# Antibody mutations at a helix-and-loop patch of a DUF3343 protein

The surface this antibody Fv covers is made of two helical stretches, the loops that follow them and the start of a strand. It belongs to a DUF3343 domain-containing protein from a Planctomycetota bacterium. All structures and binding effects here are model predictions, and experiments might show something different.

Target sequence: MSHKAGVLLVFQSIHQVLAAEKVLVEGGVSSDLVPVPKEVSPNCGMAIVIAAGDRARALALLERTPPLRMMEDWAP

Starting antibody: VH: EVQLLESGGGLVQPGGSLRLSCAASGFTLNIYNSAWVRQAPGKGLEWVSLLLANNGREYYADSVKGRFTISRDNSKNTLFLQMNRLRVEDTAVYFCVRVGSDGSYGMDLWGRGTLVTVSS VL: DIQMTQSPSTLSASVGDRVTMTCRASQTVYSFLAWYQQKPGKAPKLLIYQASNLASGIPSRFSGSGSGTEFTLTISSLQPDDVATYYCQQNLVPYTFGLGTKVEIK

Predicted structure:
């Protein structure tokens, strides 16, 4: 399985990751749940990857569930 | 030459079914998001369905949800719209549309459309 | 669903005039708005994407502006070839179109 480079969205908890993924899916943005090391996400071992072109659209949709931080040019 | 060509429209009774096809040439369909848009005679444009290229997720307008199914056959470079339980208000020209997948989301390529008439 | 309201519904102008039409969304669509031109009996053609970016092959007399809920399409000098109906469309799922502005030459 190849990981595509993109934008990583990091959240406070797994609950927020799942809520954000639901919002992105319902809004028509392709997203992947990926495992991440504790250095990247100390409170949760999962994050969301989106295509770089979808950054602005994803942030708009996540207005009520904003990521804790974003990491550009993410590649595993 | 890039193009989209719809087929499969025609006259059908209420409650009937039709399957529309859209053949893509000059480009590979599955690397783009795809959509169907319809236009009733003398009326404006209405989005019907969206198929995402990368994960295959399907989206539908509320007016067609549960009755219409979008799909793609990559080996034939062809998009489909299966329309079941057709109603008079589904009467329209149906356009096959390429949607930008690079974040633009502009509908940058349209077929010429195929007419679906639902009438008793 | 996000309702898109276009005005005016019909616009009549002379060749060479600056023409402006508007599109209002019922809630913010940020900059996720496109404009299309449709001539009778033909498929629509993309003019503008992401509110203000000119699509490939579209004359520079067309321009788009706005963000949030208010958007404008401008034709700087109307040409006979520009007689058509113009639709705005927001592309946050579910996608919705305005009802169109029909542009005529007097």
């Amino acid at each position: 399985m190849s990981h595509k480079a993109g934008v990583l969205l990091v959240f406070q908890s797994i609950h927020q990751v799942l809520a954000a993924e639901k919002v992105l899916v319902e809004g028509g943005v392709s997203s992947d749940l990926v495992p991440v090391p504790k250095e990247v996400s100390p409170n949760c071992g999962m994050a969301i990857v989106i295509a770089a072109g979808d950054r602005a659209r994803a942030l708009a949709l996540l207005e009520r569930t904003p990521p804790l931080r974003m990491m550009e040019d993410w590649a595993p | 030459e890039v193009q989209l060509l719809e087929s499969g429209g025609g006259l059908v009774q209420p409650g009937g079914s039709l399957r529309l096809s859209c053949a893509a040439s000059g480009f590979t369909l599955n690397i783009y998001n795809s959509a169907w848009v319809r236009q009733a005679p003398g009326k404006g444009l209405e989005w019907v369905s969206l198929l995402l290229a990368n994960n295959g997720r399907e989206y539908y307008a509320d007016s067609v949800k549960g009755r219409f199914t979008i799909s793609r056959d990559n080996s034939k470079n062809t998009l489909f719209l299966q329309m079941n339980r057709l109603r008079v208000e589904d009467t329209a020209v149906y356009f096959c549309v390429r949607v930008g997948s690079d974040g633009s989301y502009g509908m940058d390529l349209w077929g010429r459309g195929t007419l679906v008439t639902v009438s008793s | 669903d996000i309702q898109m309201t276009q005005s005016p519904s019909t616009l009549s102008a002379s060749v060479g005039d600056r023409v402006t039409m508007t599109c209002r969304a019922s809630q913010t669509v940020y900059s996720f708005l496109a404009w299309y031109q449709q001539k009778p009996g033909k498929a629509p053609k993309l003019l503008i994407y992401q509110a203000s970016n000119l699509a490939s092959g579209i004359p520079s007399r067309f321009s788009g502006s706005g963000s949030g809920t208010e958007f404008t399409l401008t034709i700087s000098s109307l040409q006979p070839d520009d007689v058509a109906t113009y639709y705005c469309q927001q592309n946050l799922v579910p996608y919705t179109f305005g009802l169109g502005t029909k542009v005529e030459i007097k």

Heavy- and light-chain residues carry the prefixes H: and L:, and target residues carry none. Numbering is sequential along each chain, not by an antibody scheme.

At the outset, CDR-H2 lies over V25, G28 and S30, while CDR-H3 meets D54 and R57. The light chain touches G27 and the stretch from A56 to E63. Each round mutates the current lead, initially this antibody, and is compared with it.

## Round 1: H:Y105W and L:V93D

What comes of a larger ring in CDR-H3 and an acid in CDR-L3?

Prediction: The pair is far less likely to bind, by the model. H:Y105 hydrogen-bonds to D54 and rests against D54 and R57, while L:V93 touches G27. The variant cannot be placed reliably. Losing the tyrosine hydroxyl may matter, but either mutation could be responsible.

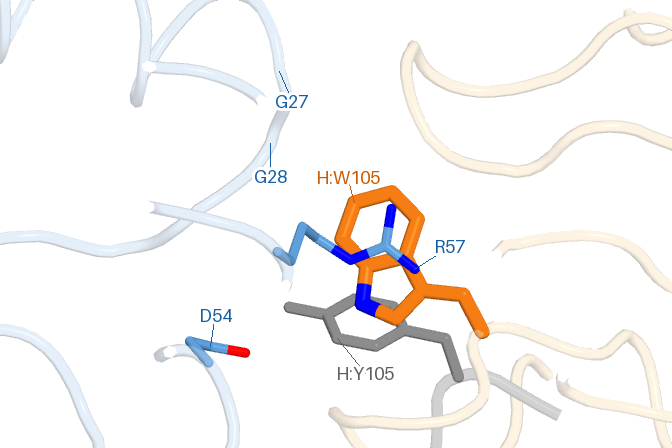
H:Y105W near target D54 and R57, with the old side chain gray, the new one orange and target residues blue. The close-ups each come from a single predicted structure, whose polar contacts are dashed; the text counts only contacts that most of the models share.

## Round 2: H:L52T

How does threonine fare at this CDR-H2 position?

Prediction: The variant is predicted to bind far worse. H:L52 sits against S30, and with threonine no dependable binding arrangement emerges. A side chain branched so near the backbone may fit this spot poorly.

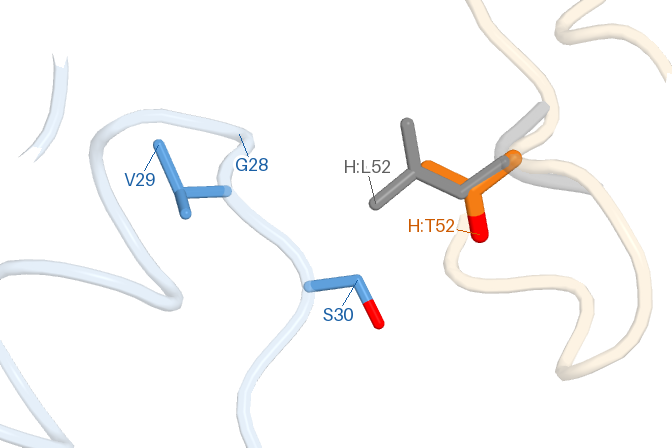
H:L52T, overlaid on the earlier pose, beside target G28, V29 and S30.

## Round 3: H:L52Q and H:N54K

What if CDR-H2 takes a glutamine and a lysine?

Prediction: This design is predicted to bind better and becomes the current lead. Where leucine only touched S30, H:Q52 also hydrogen-bonds to it and to the G28 backbone. H:K54 gives up asparagine's hydrogen bond to S30 but lies against that residue and forms a salt bridge with D32. Long polar side chains seem to suit this loop, though the credit cannot be divided.

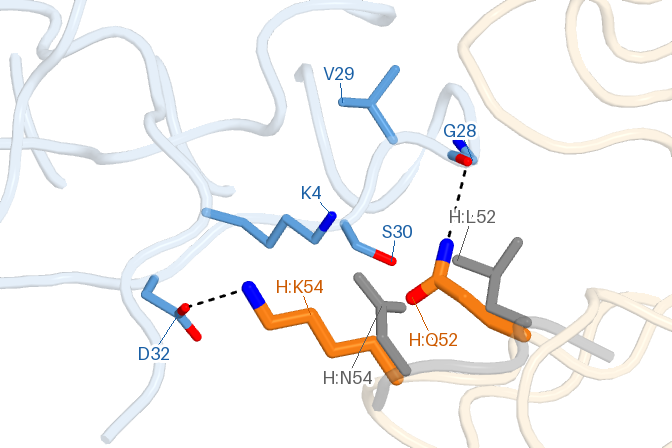
H:L52Q and H:N54K with target G28, S30 and D32.

## Round 4: H:D102N and H:Y105L

How does CDR-H3 respond to losing a charge and a ring?

Prediction: Binding is far less likely, by the model. H:D102 only grazes G53, whereas H:Y105 engages D54 and R57. The variant has no trustworthy modelled position. Leucine cannot supply tyrosine's hydrogen bond, which makes it the likelier cause, though it is not tested alone.

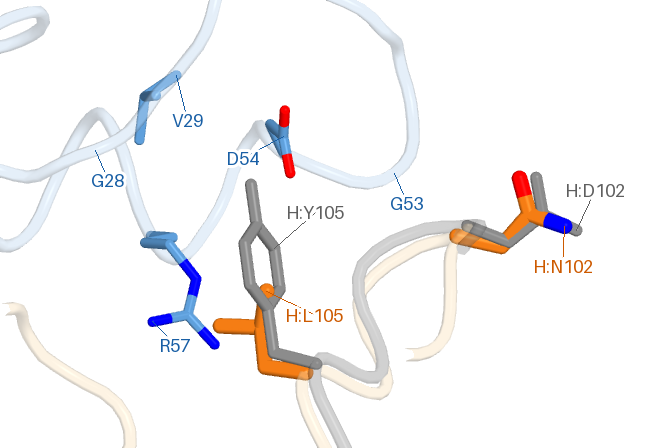
H:D102N and H:Y105L, overlaid on the earlier pose, near target G53, D54 and R57.

## Round 5: L:N91D and L:P94L

What do an aspartate and a leucine do in CDR-L3?

Prediction: Together they are predicted to bind better, and both enter the current lead. L:D91 keeps its backbone hydrogen bond to R57 and turns asparagine's side-chain bond into a salt bridge. L:P94 has no lasting contact, but leucine, which unlike proline has a backbone NH, forms a backbone hydrogen bond with G27. That bond does not persist in later models, so charge pairing may be the firmer explanation.

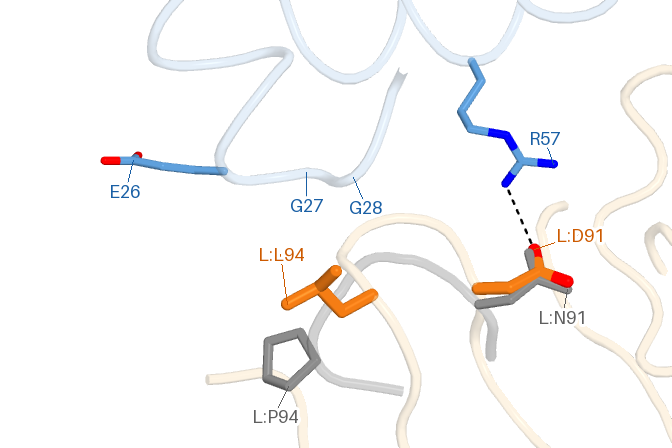
L:N91D and L:P94L with target G27 and R57.

## Round 6: H:G100R

What happens when this CDR-H3 glycine becomes arginine?

Prediction: The mutant is more likely to bind, by the model, and takes over as the current lead. Neither residue touches the target consistently, so contacts do not explain the gain. An effect on loop shape or overall charge is possible.

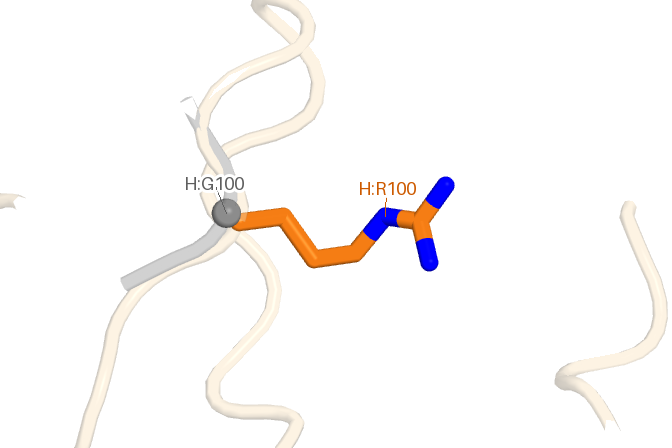
H:G100R, with no target residue close enough to draw.

## Round 7: H:Q52N and H:N55D

How does CDR-H2 do with a shorter amide and an added acid?

Prediction: Predicted binding is about the same, so the current lead stays. H:N52 keeps the bond to the G28 backbone but loses S30. H:D55 hydrogen-bonds to S30 and rests on it, where asparagine now only brushes it. The H:K54 salt bridge with D32 disappears, and these gains and losses may cancel.

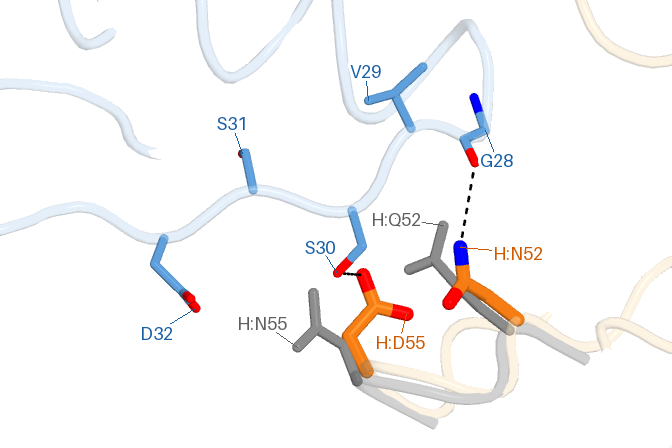
H:Q52N and H:N55D with target G28, S30 and D32.

## Round 8: H:Y59D and L:L92Y

What follows when CDR-H2 gives up a tyrosine and CDR-L3 acquires one?

Prediction: The combination is predicted to bind far worse. H:Y59 covers V25 and G28 and hydrogen-bonds to the V25 backbone, while L:L92 leans on L61. The model finds no convincing placement for the variant. Aspartate lacks the ring's reach and surface, and tyrosine may crowd L61.

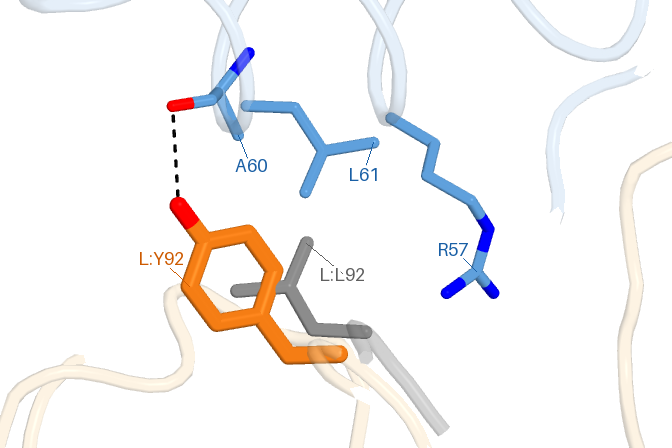
L:L92Y near target R57, A60 and L61.

## Round 9: H:Y59W and L:F32E

What about tryptophan in CDR-H2 with glutamate in CDR-L1?

Prediction: By the model, this variant is far less likely to bind, and its position on the target is uncertain. Tryptophan lacks the hydroxyl that H:Y59 offers V25, and glutamate removes the L:F32 ring from A56 and R57. Either loss could outweigh any attraction between the new acid and R57.

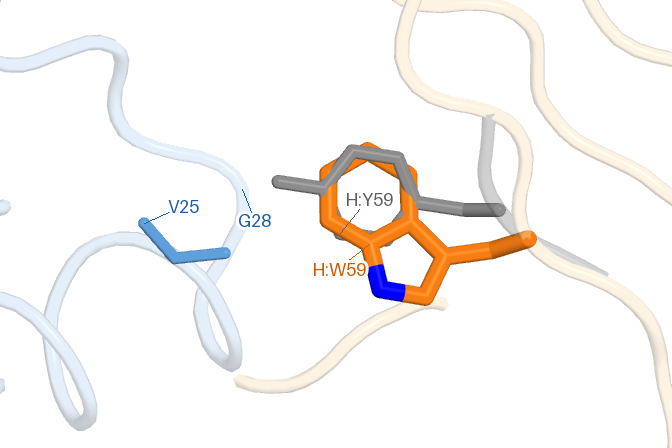
H:Y59W beside target V25 and G28.

## Round 10: L:L92F and L:L94K

How do a ring and a positive charge sit in CDR-L3?

Prediction: They are predicted to bind far worse. L:F92 retains leucine's contact with L61 and adds A60 and a backbone bond to R57. L:K94 loses leucine's faint contact with E26 through G28.

Elsewhere H:Y105 gains a bond to the G28 backbone, but H:Q52 and H:K54 no longer lie against S30, and the D32 salt bridge breaks. The antibody seems to shift, gaining locally at the expense of CDR-H2.

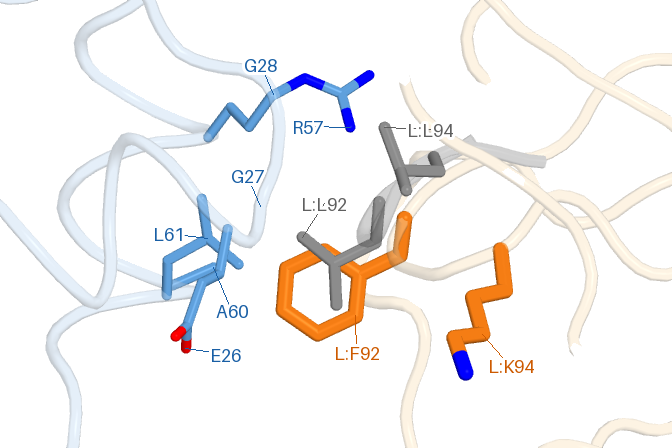
L:L92F and L:L94K with target E26, G27, R57, A60 and L61.

## Round 11: H:S104A and L:L92I

What results from two conservative swaps in CDR-H3 and CDR-L3?

Prediction: The variant is about as likely to bind, by the model, and is not kept. H:A104 skims R57 just as serine does. L:I92 preserves the contact with L61, and L:Y30 adds a bond to the A60 backbone. A nonpolar side chain of leucine's size appears sufficient here.

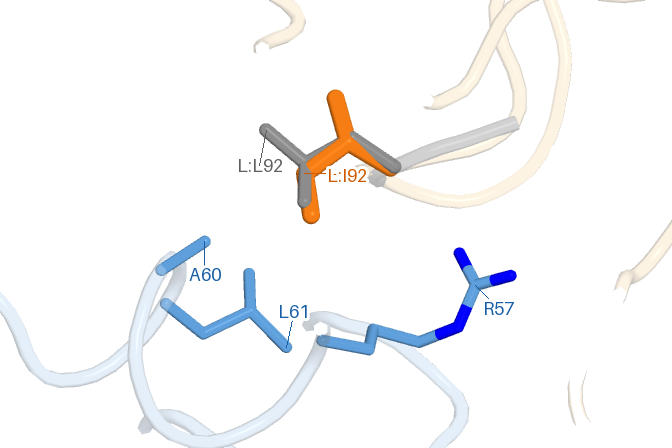
L:L92I near target R57, A60 and L61.

## Round 12: H:G103V

What does valine do in place of this CDR-H3 glycine?

Prediction: It makes binding far less likely, by the model. The H:G103 backbone hydrogen-bonds to R57, whereas valine holds no stable contact. H:Y105 also loses D54, and L:D91 loses its backbone bond to R57. New bonds from H:N55 to S31, L:L92 to R57 and L:L94 to G27 do not compensate. The loop may need glycine's small size or backbone freedom.

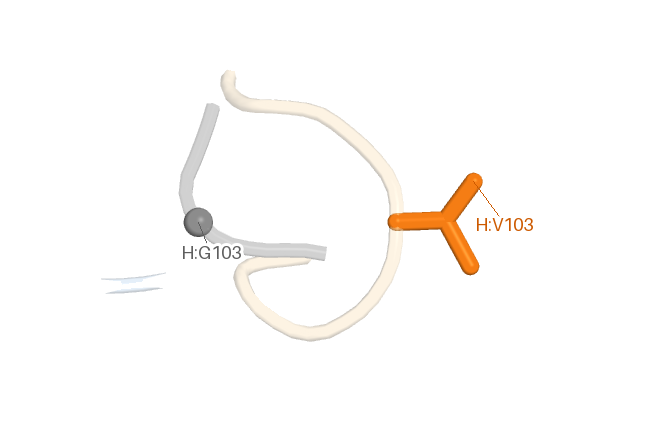
H:G103V, with the old binder overlaid on the new pose and no target residue close enough to draw.

## Round 13: L:L92R

How does arginine alone fare at this CDR-L3 position?

Prediction: The mutant is predicted to bind far worse. Leucine rests on L61, while the arginine variant cannot be positioned with any certainty. A long cation probably suits neither that nonpolar partner nor nearby R57.

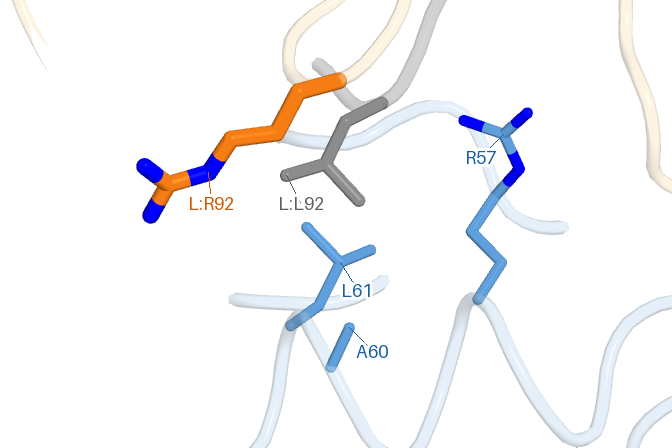
L:L92R near target R57, A60 and L61.

## Round 14: H:G103E and L:L92E

What if both CDR3 loops take a glutamate?

Prediction: The pair is far less likely to bind, by the model, and yields no reliable complex. It replaces the glycine bonded to R57 and the leucine touching L61. Being near an arginine seems insufficient to make these positions suit acids, though their separate effects are unknown.

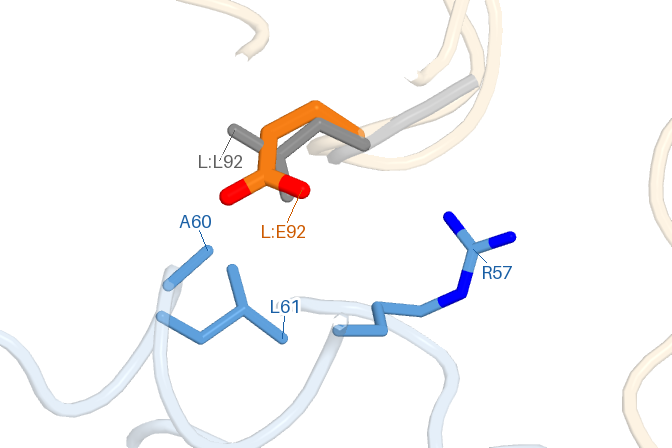
L:L92E, overlaid on the earlier pose, near target R57, A60 and L61.

## Round 15: H:G103F and H:Y105R

How does CDR-H3 handle phenylalanine and arginine together?

Prediction: This design is predicted to bind worse. H:F103 trades glycine's bond to R57 for a backbone bond and contact with G53. H:R105 keeps none of tyrosine's contacts with D54 and R57, and H:Q52 no longer lies against S30. Although arginine could pair with D54 in principle, no such bridge forms.

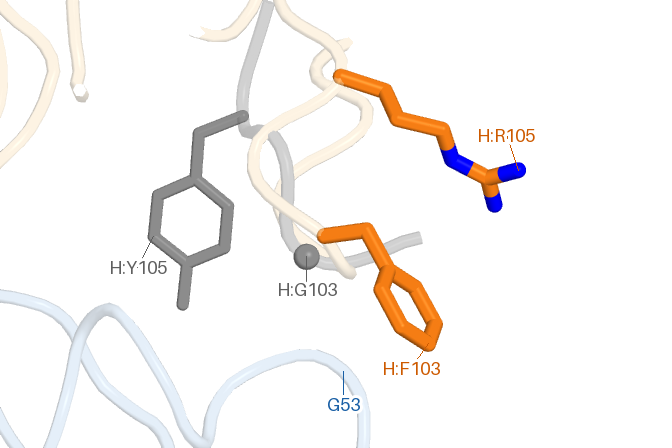
H:G103F and H:Y105R with target G53, the old binder overlaid on the new pose.

## Round 16: H:I31V and L:V93I

What comes of exchanging isoleucine and valine in CDR-H1 and CDR-L3?

Prediction: The model expects about the same binding, and the current lead stands. Neither H:I31 nor its replacement maintains a target contact. L:V93 now only grazes E26, G27 and L61, while isoleucine settles against L61, apparently adding little.

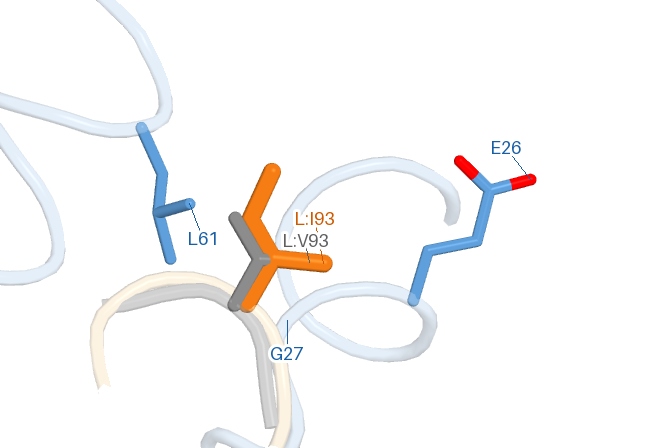
L:V93I with target E26, G27 and L61.

## Round 17: L:V93F

What does phenylalanine do at the same CDR-L3 position?

Prediction: The likelihood of binding is essentially unchanged, by the model, so the mutation is not kept. L:F93 rests on L61, which valine barely reaches, and L:L92 gains contact with A60. This position seems to accept nonpolar bulk without rewarding it.

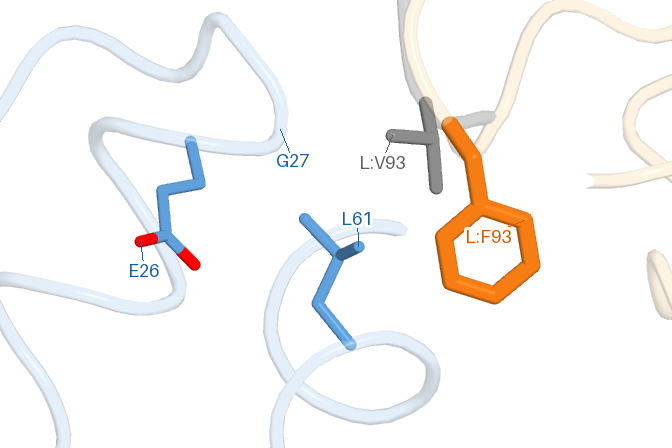
L:V93F with target E26, G27 and L61.

## The resulting antibody

The best design is the current lead from round 6, carrying H:L52Q, H:N54K, H:G100R, L:N91D and L:P94L. It is predicted to bind far better than the starting antibody, and its interface is modelled with confidence.

Final sequence: VH: EVQLLESGGGLVQPGGSLRLSCAASGFTLNIYNSAWVRQAPGKGLEWVSLLQAKNGREYYADSVKGRFTISRDNSKNTLFLQMNRLRVEDTAVYFCVRVRSDGSYGMDLWGRGTLVTVSS VL: DIQMTQSPSTLSASVGDRVTMTCRASQTVYSFLAWYQQKPGKAPKLLIYQASNLASGIPSRFSGSGSGTEFTLTISSLQPDDVATYYCQQDLVLYTFGLGTKVEIK

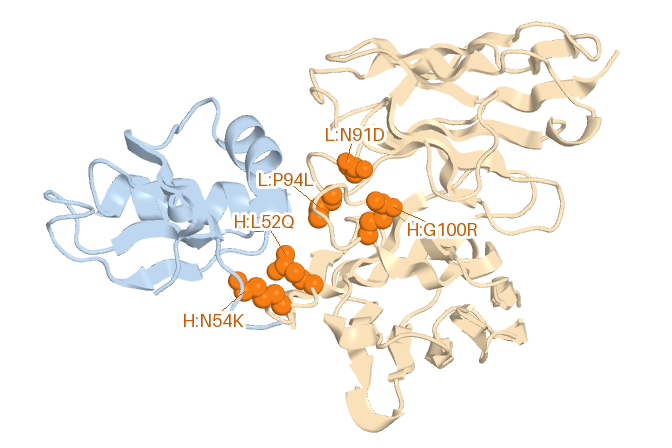
The whole final complex, with the target pale blue, the binder pale orange and side chains that differ from the start as orange spheres.

## What this target wants from a binder

The predictions favor surrounding target R57 with an acid at L:D91, the backbone of H:G103, and the rings of H:Y105 and L:F32. Along G28, S30 and D32 they favor polar partners, here H:Q52 and H:K54, although an alternative with H:N52 and H:D55 does about as well. Beside L61 they favor leucine or isoleucine at L:92. H:R100 helps for reasons the contacts leave open.

H:Y105 and H:Y59 each combine a packing surface with a hydrogen bond, to D54 and V25 respectively. Every variant replacing them or L:F32 is predicted to bind worse, though always with a second mutation present. H:R57 against V25 and L:Y30 against A60 and E63 complete the interface but are never varied.

The clearest things to avoid, each tested alone, are threonine at H:52, valine at H:103 and arginine at L:92. Paired mutations also argue against other replacements for H:G103 and against rings or an acid at L:92. Extra nonpolar bulk at L:93 brings no predicted gain.